Fitting a nanobody to a glycosyltransferase surface

How does a binder grip a surface where greasy side chains lie among charged ones? Covering hydrocarbon is usually favorable, but polar groups that lose their water need new partners. That is the problem posed by this patch of helices, strands and loops on a family 2 glycosyltransferase from Heyndrickxia coagulans. Every structure and outcome described here is a model's prediction, and none has been measured.

Target sequence: MKVSVILPVYNVANYLDDCMESLARQTLPAYEIIAVDDGSKDGSRKVLKKWAARLPQLKVIRQKHSGAPGGPRNKGLALATGDYIHFLDPDDYIDHGFYGSSFACIRKHDPRYRRDE

Starting nanobody: QVQLVESGGGLVQAGGSLRLSCAASGNIFSDYEMGWYRQTPGSQRELVATIALSRGKPAGNTNYVDSVKGRFTISGDNAKNTVYLQMSSLKPEDTAVYYCNLLTKIPHTSFNFAYWGQGTQVTVSS

Predicted starting complex, target first:
Amino acid sequence: MKVSVILPVYNVANYLDDCMESLARQTLPAYEIIAVDDGSKDGSRKVLKKWAARLPQLKVIRQKHSGAPGGPRNKGLALATGDYIHFLDPDDYIDHGFYGSSFACIRKHDPRYRRDE
Amino acid sequence: QVQLVESGGGLVQAGGSLRLSCAASGNIFSDYEMGWYRQTPGSQRELVATIALSRGKPAGNTNYVDSVKGRFTISGDNAKNTVYLQMSSLKPEDTAVYYCNLLTKIPHTSFNFAYWGQGTQVTVSS
């Protein structure tokens, strides 16, 4: 199961450590994490740099802040290489078994993997 | 399995028009988003336009990158699982491989399937 996590980052330095720690603790890790920094003015960039040194699957993409269509979500999607896309808000976090439990549910509903009858 | 087939690319003079089509085949969940992305050699793939689609409902919100606003129009035909990109007032900087994308939410999860076409070349000569 190859999950690409797309993490739109804008001025969320105060939440990022919890979010990133929850990704680091997964029993079944994400295939890649694409964090798109949409021109943050706070310490978000520094926090992402710290985590990129710890998580080899973390890719940090920086761009000018844009109110236009195609914001950080679409930038991340354009670069994703996994089979599944998980849009995760950086002010949220997930339990350590999240991707492991989600794989079972995905197989049940994924037409590419419908063989559990 | 979902498959995406792009068509309609080609060579056109600056100021001209082209219409791209992308037909999706296979099992698609009821809510999905389709779009066009483009890539030139040595650059990252970038957004061109997206459209929200729902089975049995009119096409929803559209989004465009600023550089194509007023020149390109994305539209969808839910009955055929097909999207179109009408490109007008084409410029040499629009030259790229154009990729169709389909993003569909997996029921009862926070996840989406993402599908990509093989790409169609658009070349705009000056």

Residues are numbered sequentially along each chain, without an antibody numbering scheme. Each variant makes one substitution in the binder and is compared with the incumbent, the best design so far.

In the binder's CDR3 loop, A114 rests against the target's I85. Is A114S likely to hurt the interaction?

Result: No, it is predicted to help, and becomes the incumbent. Serine keeps the same contact with I85. It adds a hydroxyl with little bulk, but the contacts alone do not explain the gain.

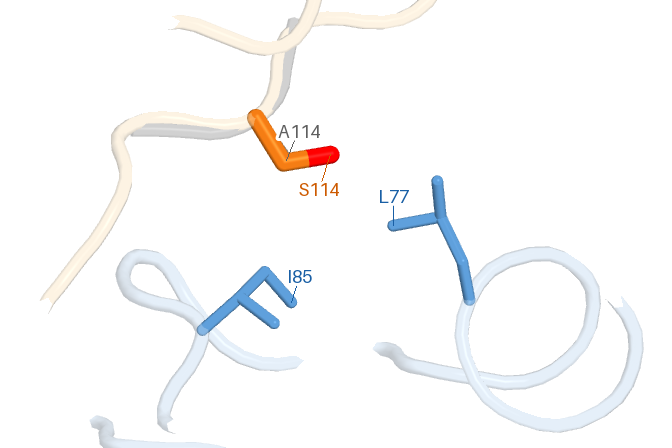
A114S beside target L77 and I85, with the old side chain in gray, the new one in orange and target residues in blue. Only one of the repeated predictions is pictured each time, with dashes for its possible hydrogen bonds; some don't hold up in repeat predictions, and the text doesn't count them.

The backbone of CDR3's N112 hydrogen-bonds to the backbone of I85, in a target strand. Is N112Y likely to gain or lose affinity?

Result: Probably neither, so asparagine stays. Tyrosine preserves the bond and also touches the target's F87. There seems to be room for a ring, but little reward for supplying one.

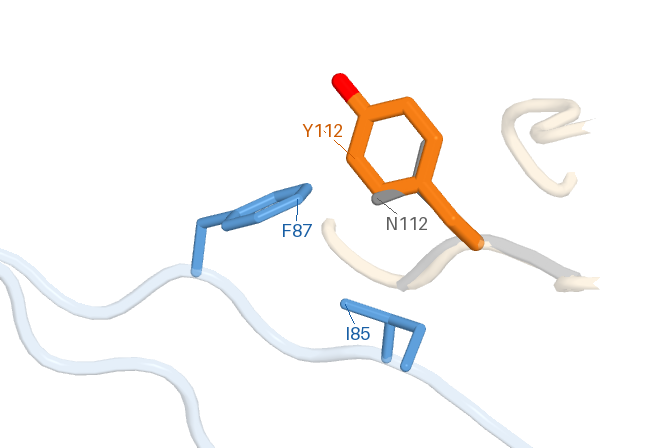
N112Y with target I85 and F87.

CDR3's T109 leans on C105 in a target helix. Is T109S good or bad for predicted binding?

Result: Neither, and the incumbent stands. Without the methyl group, this position has no steady contact, while the binder's F111 picks up the target's M1. The C105 contact probably contributes little.

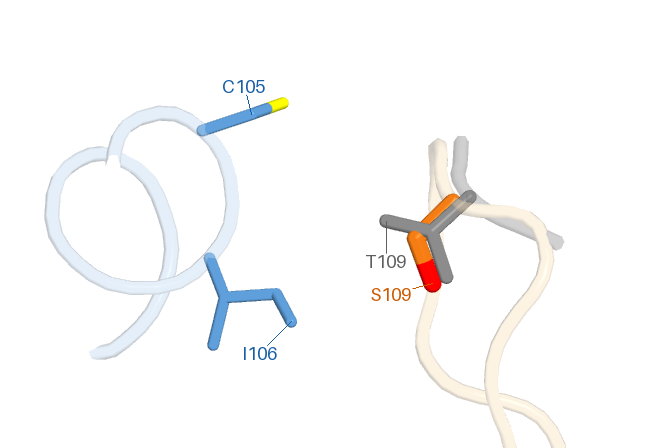
T109S with target C105 and I106.

F113, also in CDR3, lies against the target's Y84, H109 and D110. Would F113D change how well the binder is expected to hold?

Result: Yes, predicted binding is far weaker, and the variant is dropped. It cannot be placed on the target with confidence. A likely explanation is that aspartate gives up a broad packing surface and brings negative charge near the target's D110.

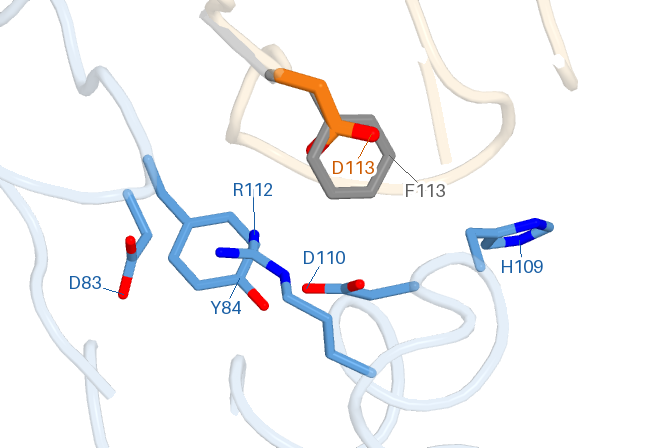
F113D laid onto the earlier design's pose, with target D83, Y84, H109, D110 and R112.

CDR3's L103 meets a hydrophobic cluster formed by the target's L77, I85 and F87. If only predicted improvements are worth keeping, does L103F qualify?

Result: It does not, as predicted binding falls sharply. Phenylalanine touches the same residues, and the binder even gains contacts, from H108 to target H109 and from N112 to the backbone of target I85. These do not explain the loss, though a larger, rigid ring may fit the cluster poorly.

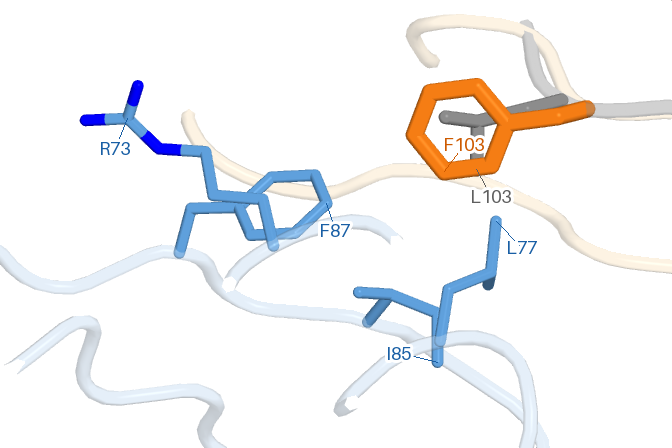
L103F with target R73, L77, I85 and F87.

In CDR1, E33 forms a salt bridge with the target's R73. Is E33Y predicted to strengthen or weaken binding?

Result: Neither, so glutamate stays. Tyrosine loses the bridge and finds no lasting partner, while the binder's N112 gains a hydrogen bond to the target's I85 backbone. The bridge may be worth little, since water competes well for accessible charges.

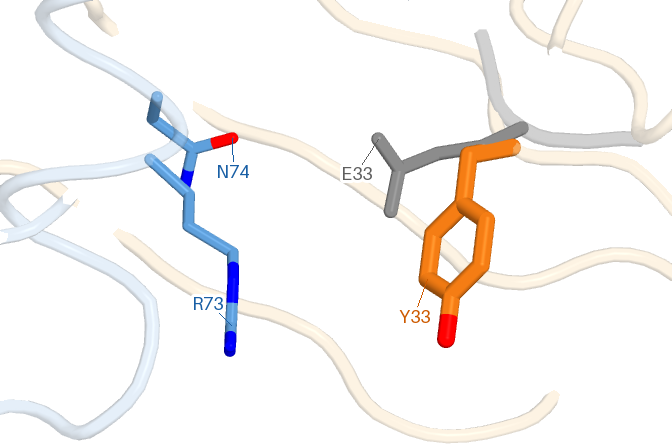
E33Y with target R73 and N74.

Is E33V, which replaces that same partner of target R73 with a small hydrophobic residue, likely to hurt?

Result: No, the predicted interaction is about the same, and the incumbent remains. Valine also makes no steady contact. With such different replacements tolerated, the salt bridge looks dispensable.

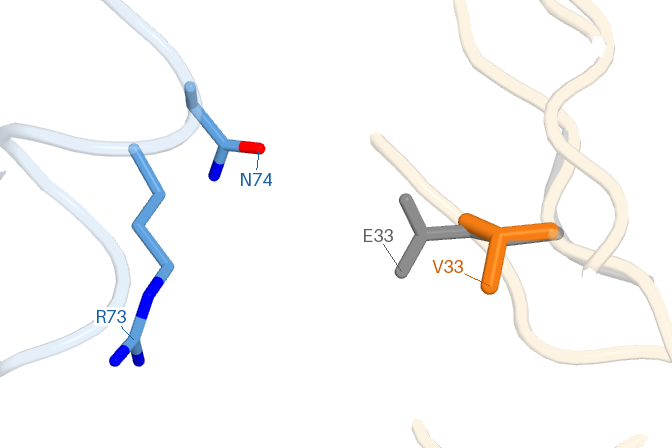
E33V with target R73 and N74.

Back at the binder's N112, whose backbone pairs with target I85, is N112T likely to gain or lose affinity?

Result: It is likely to lose affinity, and is set aside. The backbone bond survives, but the binder's L103 loses touch with target F87. Unlike asparagine and tyrosine, threonine branches at its beta carbon, right beside the backbone, which may disturb nearby packing.

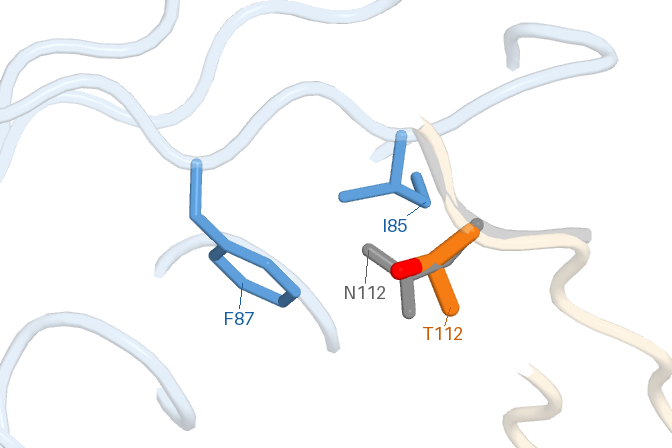
N112T with target I85 and F87.

CDR3's F111 sits among the target's V3, H86, F98, Y99, S102 and I106. Is F111L good or bad for predicted binding?

Result: Good, and it joins S114 in the new incumbent. Leucine keeps H86, Y99 and S102, gives up the others and reaches F103. Elsewhere, the binder's F29, T109 and S110 gain target Y113, I106 and F98 respectively, while its F113 leaves target D110. A smaller hydrophobic side chain may let the whole loop settle more comfortably.

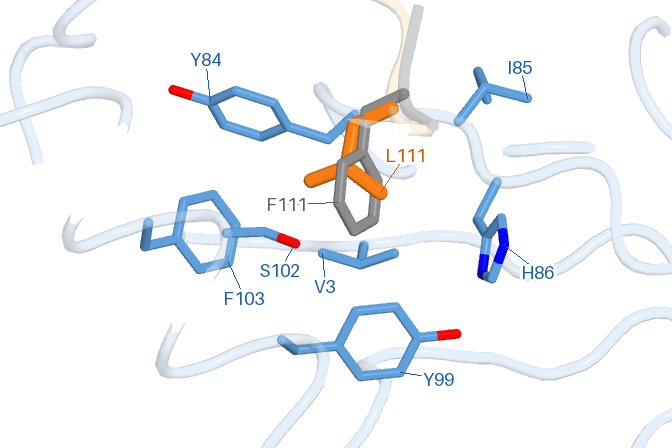
F111L with target V3, Y84, I85, H86, Y99, S102 and F103.

G56, in CDR2, has no regular contact with the target. Would G56I make any difference to predicted binding?

Result: Essentially none, and glycine stays. Isoleucine finds no partner either, presumably because it is too far from the target.

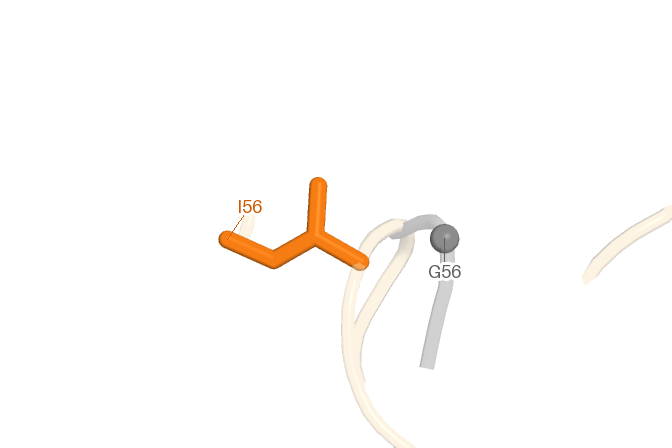
G56I, with no target residue close enough to be drawn.

In this incumbent, N112 hydrogen-bonds to the target's I85 backbone through both its backbone and its side chain, and touches target F87. Does N112V qualify as a predicted improvement?

Result: No, predicted binding drops steeply, and the variant is discarded. Valine keeps the backbone pairing and F87 but cannot make the side-chain bond. The binder's L103 loses target I85, while its L111 gains target V3. Because tyrosine was tolerated earlier without that extra bond, the beta branch shared with threonine is the likelier cause.

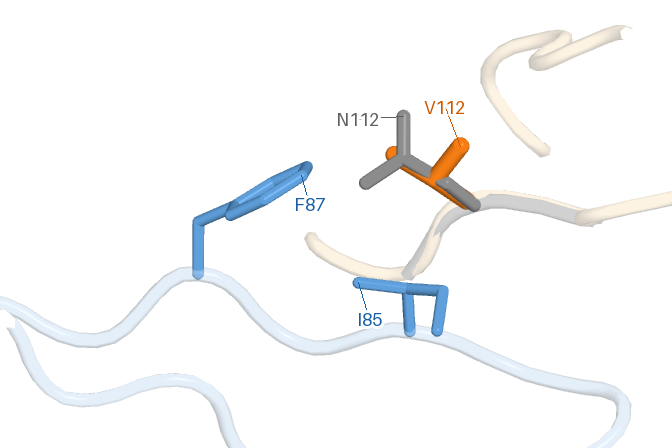
N112V with target I85 and F87.

CDR3's S110 touches the target's F98. Is S110R predicted to strengthen or weaken binding?

Result: Neither, so serine is retained. Arginine keeps F98 and adds a salt bridge to the target's D92. The cost of restraining and partly dehydrating a long side chain may cancel the benefit.

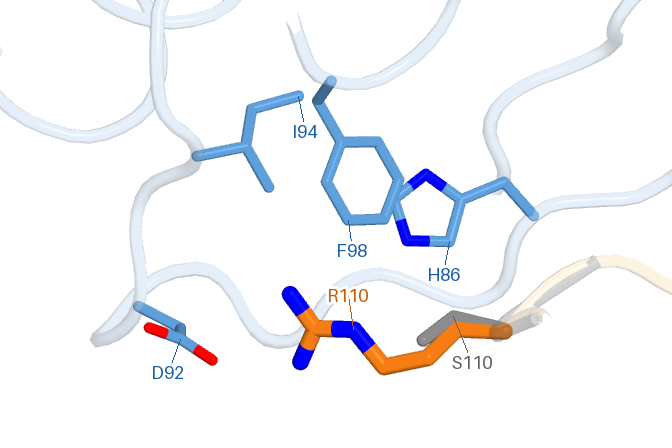
S110R with target H86, D92, I94 and F98.

Is L103G, which removes the binder side chain lying against target L77, I85 and F87, likely to hurt?

Result: Yes, it is predicted to weaken binding, and leucine stays. Glycine loses touch with the cluster. The binder's F29 also leaves target Y113, although its H108 and L111 gain target H109 and V3. Taken with phenylalanine, this suggests a space that needs filling but has a size limit.

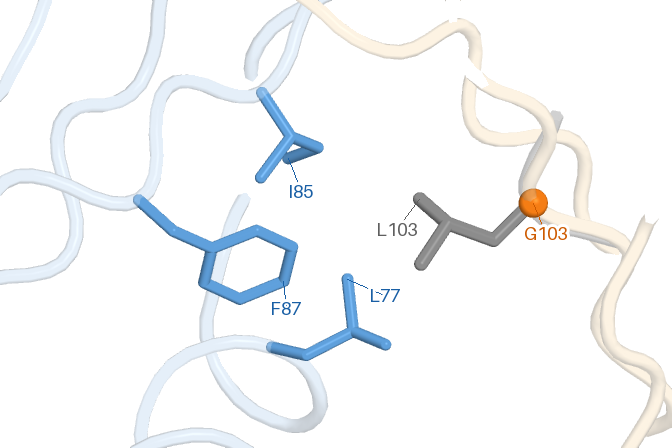
L103G with target L77, I85 and F87.

The binder's N112 still bonds to the backbone of target I85 and rests on F87. Is N112D likely to gain or lose affinity?

Result: It is likely to gain, and becomes the incumbent. Aspartate keeps the backbone pairing and F87 but loses the side-chain hydrogen bond. The binder's I28 now reaches target R112, and its F113 reaches target D83. Aspartate preserves asparagine's shape, with no beta branch, which may explain why it fits. It forms no salt bridge, so any benefit from its charge remains uncertain.

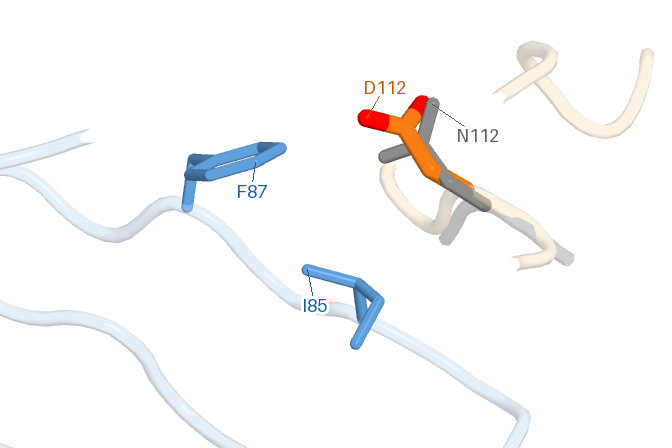
N112D with target I85 and F87.

The binder's L111 now nestles against target Y84, H86, Y99 and S102. Is L111Y good or bad for predicted binding?

Result: Very bad, and leucine is kept. No reliable bound arrangement emerges. Phenylalanine was already less favorable here, and tyrosine probably restores that bulk while adding a hydroxyl that is hard to bury.

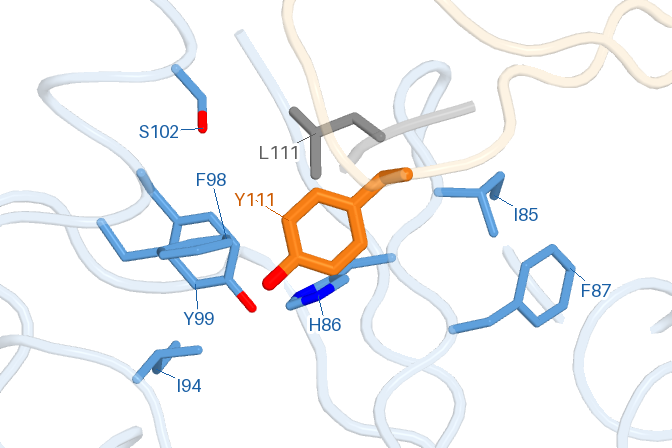
L111Y laid onto the earlier design's pose, with target I85, H86, F87, I94, F98, Y99 and S102.

The best design overall carries A114S, F111L and N112D. It is predicted to bind far better than the starting nanobody, with a confidently modelled interface.

Final sequence: QVQLVESGGGLVQAGGSLRLSCAASGNIFSDYEMGWYRQTPGSQRELVATIALSRGKPAGNTNYVDSVKGRFTISGDNAKNTVYLQMSSLKPEDTAVYYCNLLTKIPHTSLDFSYWGQGTQVTVSS

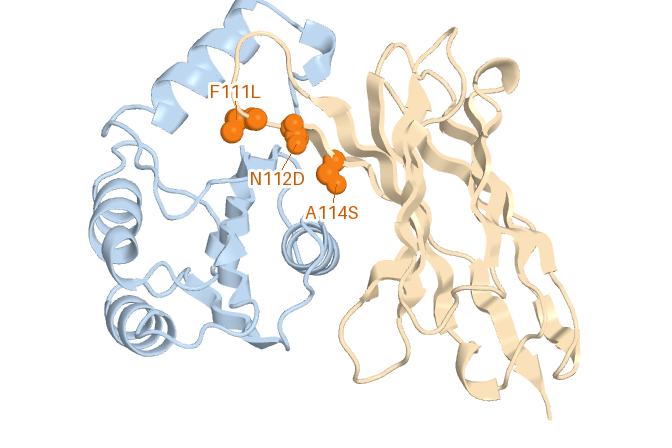
The final complex, with the target in pale blue, the binder in pale orange and side chains that differ from the start as orange spheres.

For this target, the predictions favor a CDR3 that follows the strand around I85 with carefully sized side chains. Leucine suits binder position 103, against target L77 and F87, and position 111, against target Y84, H86, Y99 and S102. Binder position 112 pairs with the I85 backbone and does best with aspartate. Phenylalanine at binder position 113 covers target Y84 and its surroundings, while serine at 114 touches target I85 and, in the final model, shares a backbone hydrogen bond with target D83. The framework residues Y37, Q44, R45, L47 and W116 meet the target helix from N74 to L79, though none was varied.

In the binder, the predictions argue against aromatic rings at 103 and 111, glycine at 103, beta-branched residues at 112 and aspartate at 113. Salt bridges from positions 33 and 110 appear optional. What the models seem to reward most is a close hydrophobic fit on either side of the backbone pairing.